A leucine near the start of a target helix offers a binder both its backbone and its greasy side chain. It belongs to a helix-turn-helix domain-containing protein from Orbaceae.

The target sequence, possibly one domain of that protein: MKQNYSTFAQRLRHIIGNDSLLSFSKKCQLSESAIRKYIRGESEPTLQNLLTIADIGNVSVAWLATGNDPFLSNLTALPIDTKNIVKAIPEIEFNTLLNLKFHENTERLSKEQIITEWAFSRDWLFRCGLTAENLAIVQIPYNNMDPTIKNGDVAIIKLNIDKMTYVLAGVYIILLNNKLLLKRIQYDPVEDGYHLINDNTTFKNHLIKQDSLTTPFQVIAKVEHILTNVF

The starting minibinder: SRFPPLSDREAVLTMLELLLRARRAGSDSEIPDPLRSRARELLPAYSDSEAVARLARRFRRSELGNMHLSTFRKLVEDVDERS

All structures and binding effects here are computed, not measured. At the start, a binder loop and helix 4 surround that leucine, L47, while helix 1 lies along the target between S60 and F71. Each step makes replacements in the reference, the best binder so far.

Q: Binder L13 rests on target A62, T66 and P70, binder M67 holds target L47 through packing and a backbone hydrogen bond, and binder H68 grazes target E44, P45 and T46. Is L13E+M67N+H68F predicted to render the binder less effective?

A: Yes, less effective, and the reference stays. No reliable bound arrangement emerges. Polar groups may sit poorly where hydrophobic ones packed, but no single replacement can be blamed.

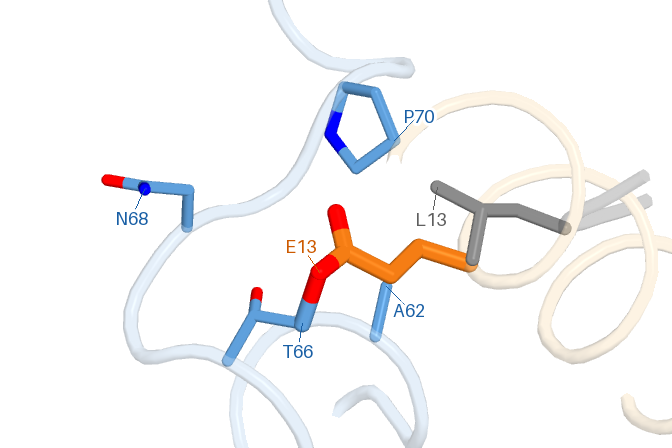
L13E near target A62, T66, N68 and P70, with the old side chain gray, the new one orange and target residues blue. Here and below, any dashes link polar atoms that lie close in one sampled model; the discussion ignores those that don't recur across predictions.

Q: Binder L13, in helix 1, still touches target A62, T66 and P70. Can you tell me whether L13Q improves or worsens predicted binding?

A: It improves it, giving a new reference. Q13 hydrogen-bonds to target T66 and packs against T66 and P70. The binder shifts, its R38 reaching target G129 and its T14 leaving target F71. Glutamine probably suits this spot because its neutral amide can pair with threonine.

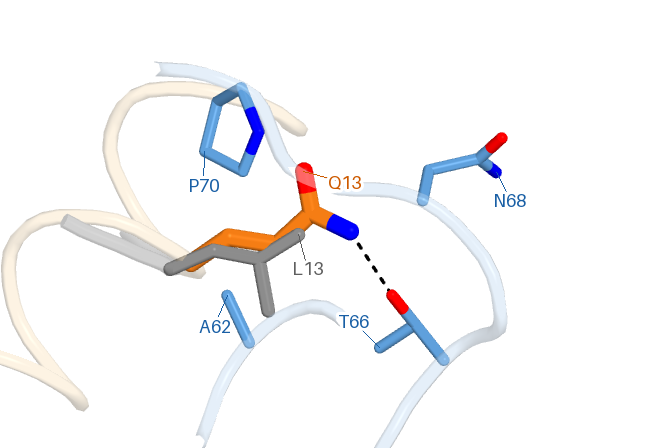
L13Q near target A62, T66, N68 and P70, with the old binder overlaid on the new pose.

Q: Binder loop residue R24 touches target L51 and forms a salt bridge with D55, while binder M67 holds target L47. Is R24T+M67A tolerated without loss of predicted affinity?

A: No, much is lost, and the pair is dropped. The binder cannot be placed with confidence. Threonine cannot make the salt bridge and alanine offers little packing, so either loss could matter.

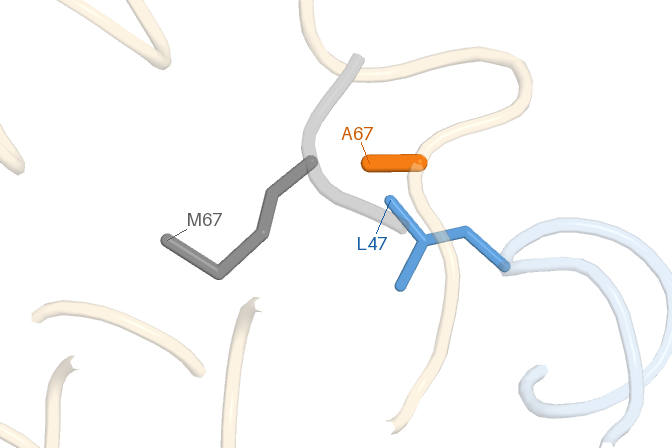
M67A beside target L47.

Q: Binder E10 and Q13 lean on target P70, Q13 also bonds to target T66, and binder M67 lies against target L47. Is E10G+Q13L+M67Y expected to make the binder less effective?

A: Yes, far less, so the reference stands. No convincing complex forms in the model. Restoring leucine undoes the earlier gain, while glycine may loosen helix 1 and tyrosine may crowd the loop.

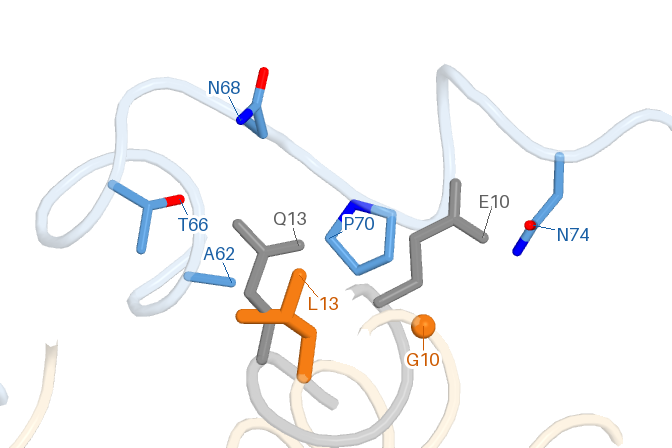
Q13L+E10G near target A62, T66, N68, P70 and N74.

Q: Binder E17, in helix 1, sits against target S60 and V61 and hydrogen-bonds to the backbone of V61 and A62. Does E17S improve or worsen computed binding?

A: It worsens it greatly, and E17 stays. The variant has no dependable pose. Glutamate likely caps the exposed backbone NH groups at the start of a target helix, which serine is too short to reach.

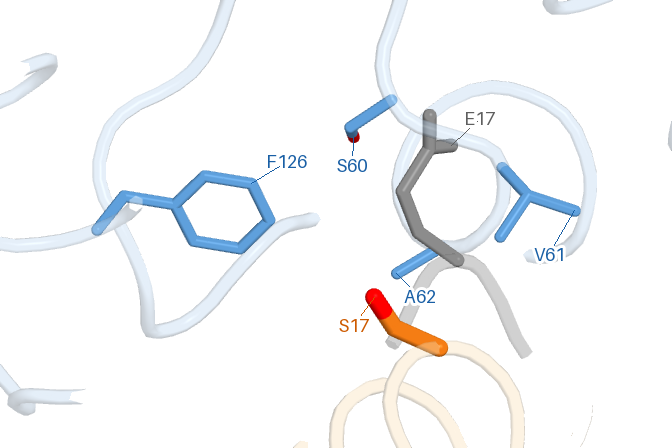
E17S near target S60, V61, A62 and F126.

Q: Binder S27, in a loop, and A56, in helix 3, make no lasting contact with the target. Is S27P+A56L tolerated without loss of predicted affinity?

A: Yes, and it even improves, so both are carried forward. Neither new residue engages the target, but the binder moves, bringing its E10 onto target F71 and its R38 off target G129. The contacts do not explain the gain; a steadier fold is one possibility.

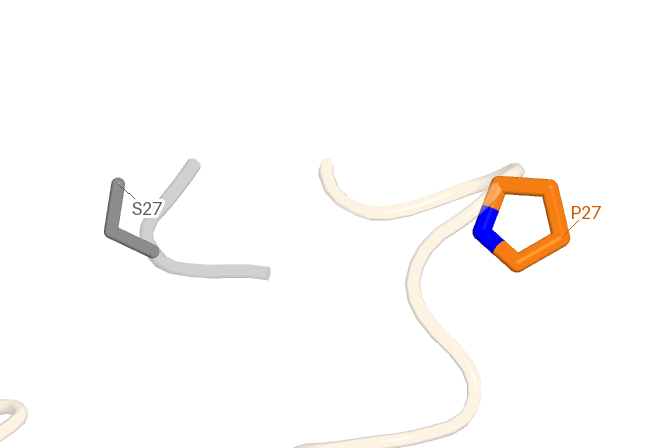
S27P, with the old binder overlaid on the new pose and no target residue near enough to draw.

Q: Binder E17 bonds to the backbone of target V61 and A62, whereas binder R40, in helix 2, has no regular target partner. Is E17V+R40V predicted to render the binder less effective?

A: Yes, much less, and neither is kept. V17 packs against target V61 and A62 without the hydrogen bonds. In the shifted pose, binder L64 and S70 gain contacts with target L47 and E44, while binder E10 and R21 lose their packing. Together with E17S, this suggests that the glutamate's hydrogen bonds matter, although R40V may contribute.

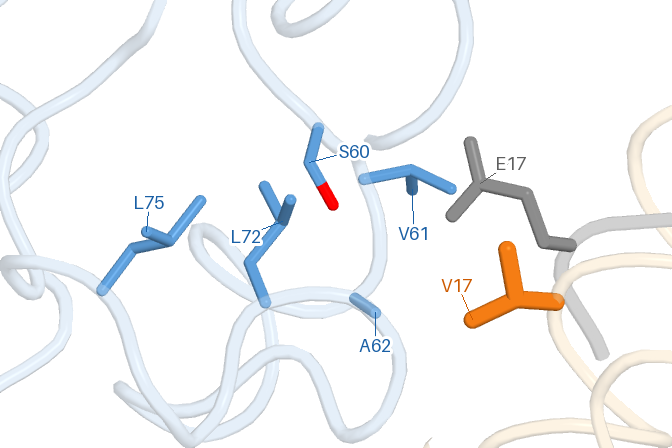
E17V near target S60, V61, A62, L72 and L75.

Q: Binder E10 touches target F71, and binder loop residues R24 and D48 currently have no stable target contact. Can you tell whether E10K+R24A+D48R improves or worsens modelled binding?

A: It worsens it sharply, leaving the reference unchanged. K10 finds no steady partner, A24 only brushes target L51, and binder Q13 slips off target P70. Lost packing or the added positive charge could be responsible.

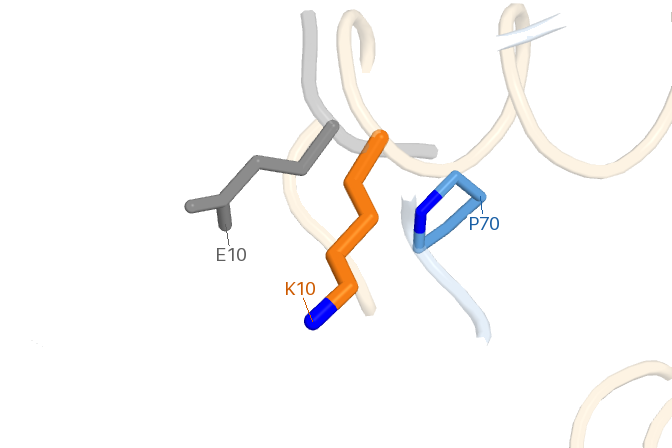
E10K near target P70, with the old binder overlaid on the new pose.

Q: Binder R21, in helix 1, lies on target L51 and pairs with D55, while binder loop residue N66 skims target T46 and Q48. Is R21E+N66H tolerated without loss of predicted affinity?

A: No, the loss is large, and both are discarded. No trustworthy pose is found. Glutamate would face the like charge of target D55, a plausible cause, though N66H is not tested separately.

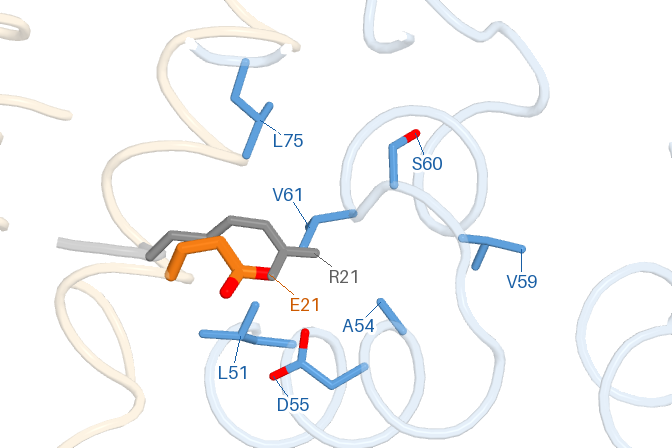
R21E near target L51, A54 and D55, with the variant overlaid on the earlier pose.

Q: Binder R9, in helix 1, lightly touches target T66 and N68, and binder loop residue G65 bonds backbone to backbone with target L47 and Q48. Is R9K+G65A expected to make the binder less effective?

A: Yes, far less, and the reference holds. The binder's placement becomes uncertain. Both changes look mild, but glycine can adopt backbone angles that strain alanine, so G65A may distort the loop.

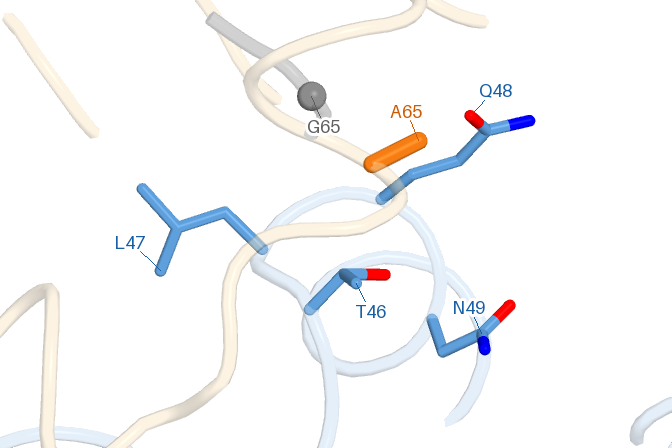
G65A near target T46, L47, Q48 and N49, with the variant overlaid on the earlier pose.

Q: Binder F72, in helix 4, nestles against target L47 and A65, while binder loop residues F3 and R24 lack steady target contacts. Does F3Y+R24A+F72Y improve or worsen predicted binding?

A: It worsens it greatly, and the set is dropped. Y72 keeps the same partners, Y3 has none, and A24 grazes target L51. Binder R23 gains a hydrogen bond to target Q48, but binder E10 and E17 leave target F71 and S60, respectively. Burying a hydroxyl at position 72 may be costly, though R24A also appears in an earlier losing set.

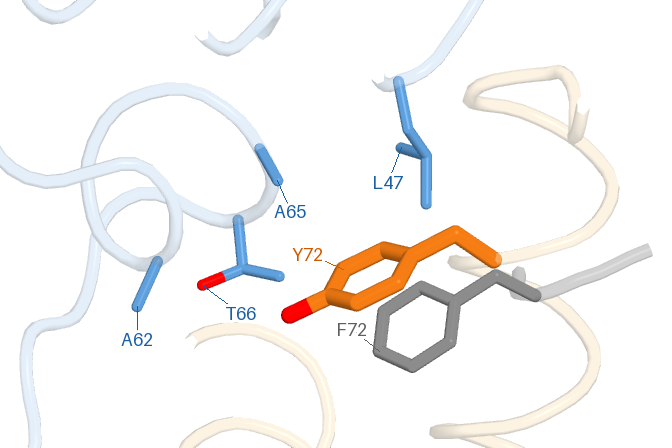
F72Y near target L47, A62, A65 and T66, with the old binder overlaid on the new pose.

Q: Binder R2 and I31 lie in loops with no consistent hold on the target. Is R2P+I31R tolerated without loss of computed affinity?

A: Yes, and it even rises, making this the reference. The pose shifts, but neither new residue settles on the target, so the contacts leave the gain unexplained.

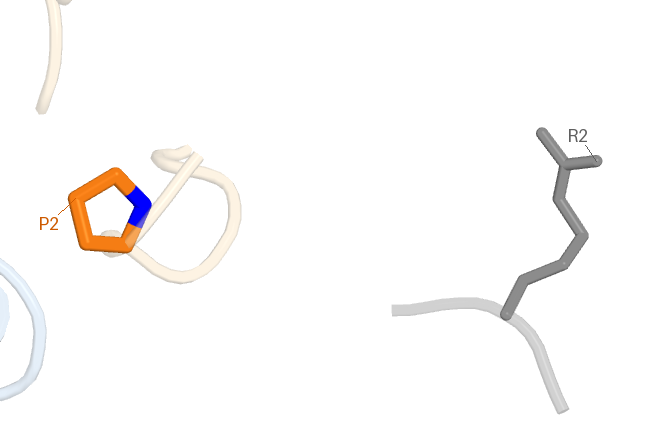
R2P, with the old binder overlaid on the new pose and no target residue within drawing range.

Q: In binder helix 1, T14 grazes target P70 and L16 touches target V61; in helix 2, L35 meets target P79. Is T14V+L16A+L35Y predicted to render the binder less effective?

A: No, more effective, and all three join the reference. As the pose adjusts, V14 packs against target P70, F71 and A77, A16 loses contact, and Y35 retains target P79. Trading threonine's hydroxyl for a methyl plausibly suits this nonpolar patch, but the credit cannot be divided.

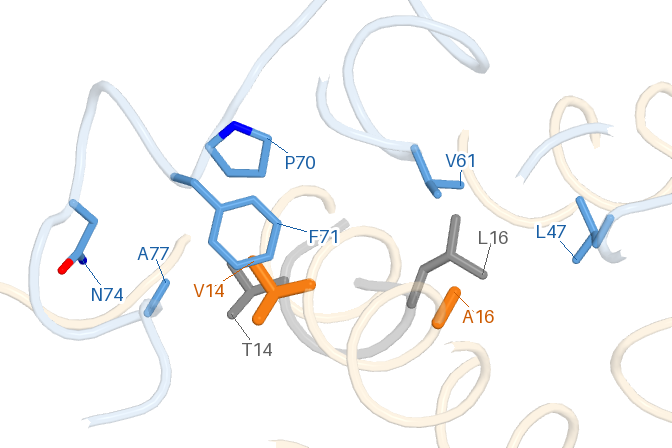
T14V+L16A near target L47, V61, P70, F71, N74 and A77.

Q: Binder L18, in helix 1, rests on target P79, while binder loop residue D48 has no steady target partner. Can you tell me whether L18F+D48R improves or worsens predicted binding?

A: It worsens it, so neither is adopted. F18 only skims target F71, and binder E17 loses its own contact with that residue. The rigid ring may fit less well than leucine, although D48R, again in a losing set, could also hurt.

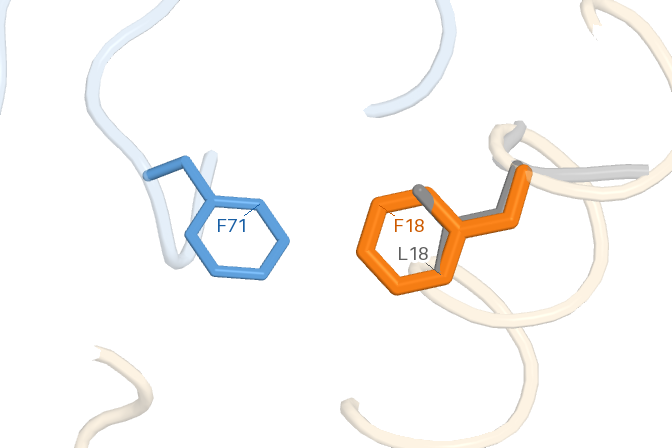
L18F near target F71, with the old binder overlaid on the new pose.

Q: Binder loop residue F3 now touches target T76, while binder V79, also in a loop, makes no lasting contact. Is F3Y+V79A tolerated without loss of predicted affinity?

A: Yes, it is about unchanged, and the reference is retained. Y3 packs against target L75 instead, and A79 remains unengaged. One peripheral contact seems to substitute for another.

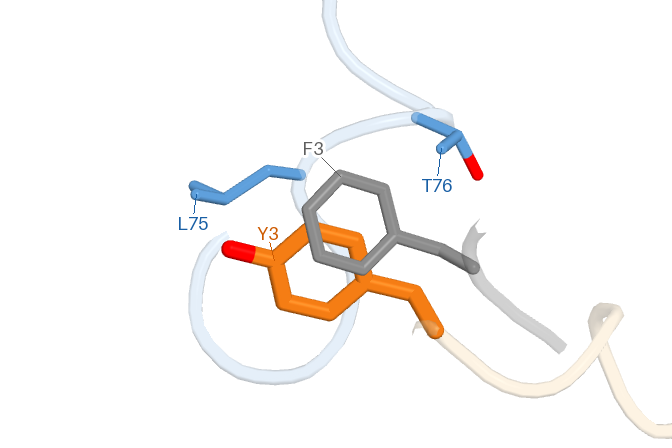
F3Y near target L75 and T76.

The best design overall carries R2P+L13Q+T14V+L16A+S27P+I31R+L35Y+A56L. Its interface is modelled with confidence, and it is predicted to bind far better than the start.

Its sequence: SPFPPLSDREAVQVMAELLLRARRAGPDSERPDPYRSRARELLPAYSDSEAVARLLRRFRRSELGNMHLSTFRKLVEDVDERS

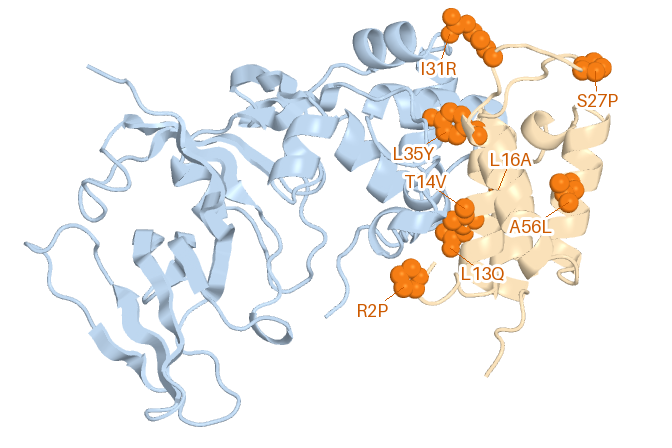
The final complex, with the target pale blue, the binder pale orange and side chains that differ from the start as orange spheres.

Along binder helix 1, the predictions favor glutamine at 13 to hydrogen-bond with target T66, and glutamate at 17 to engage the backbone of target V61 and A62. These two lessons rest on single replacements. With less certainty, they favor arginine at 21 opposite target D55, valine at 14 against target P70, F71 and A77, and leucine at 18 on target P79.

Around target L47, the favored binder keeps glycine at 65 for backbone pairing, with methionine at 67 and phenylalanine at 72 for hydrophobic packing. Binder L69 sits among target F8, P45, L50 and A65, and binder R73 pairs with target E44, though neither binder position is varied. Replacements away from the interface can also help. The predictions argue against shortening binder E17 and, from combined replacements only, against reversing charge at binder positions 10, 21 or 48, enlarging G65, or adding polarity at 67 or 72.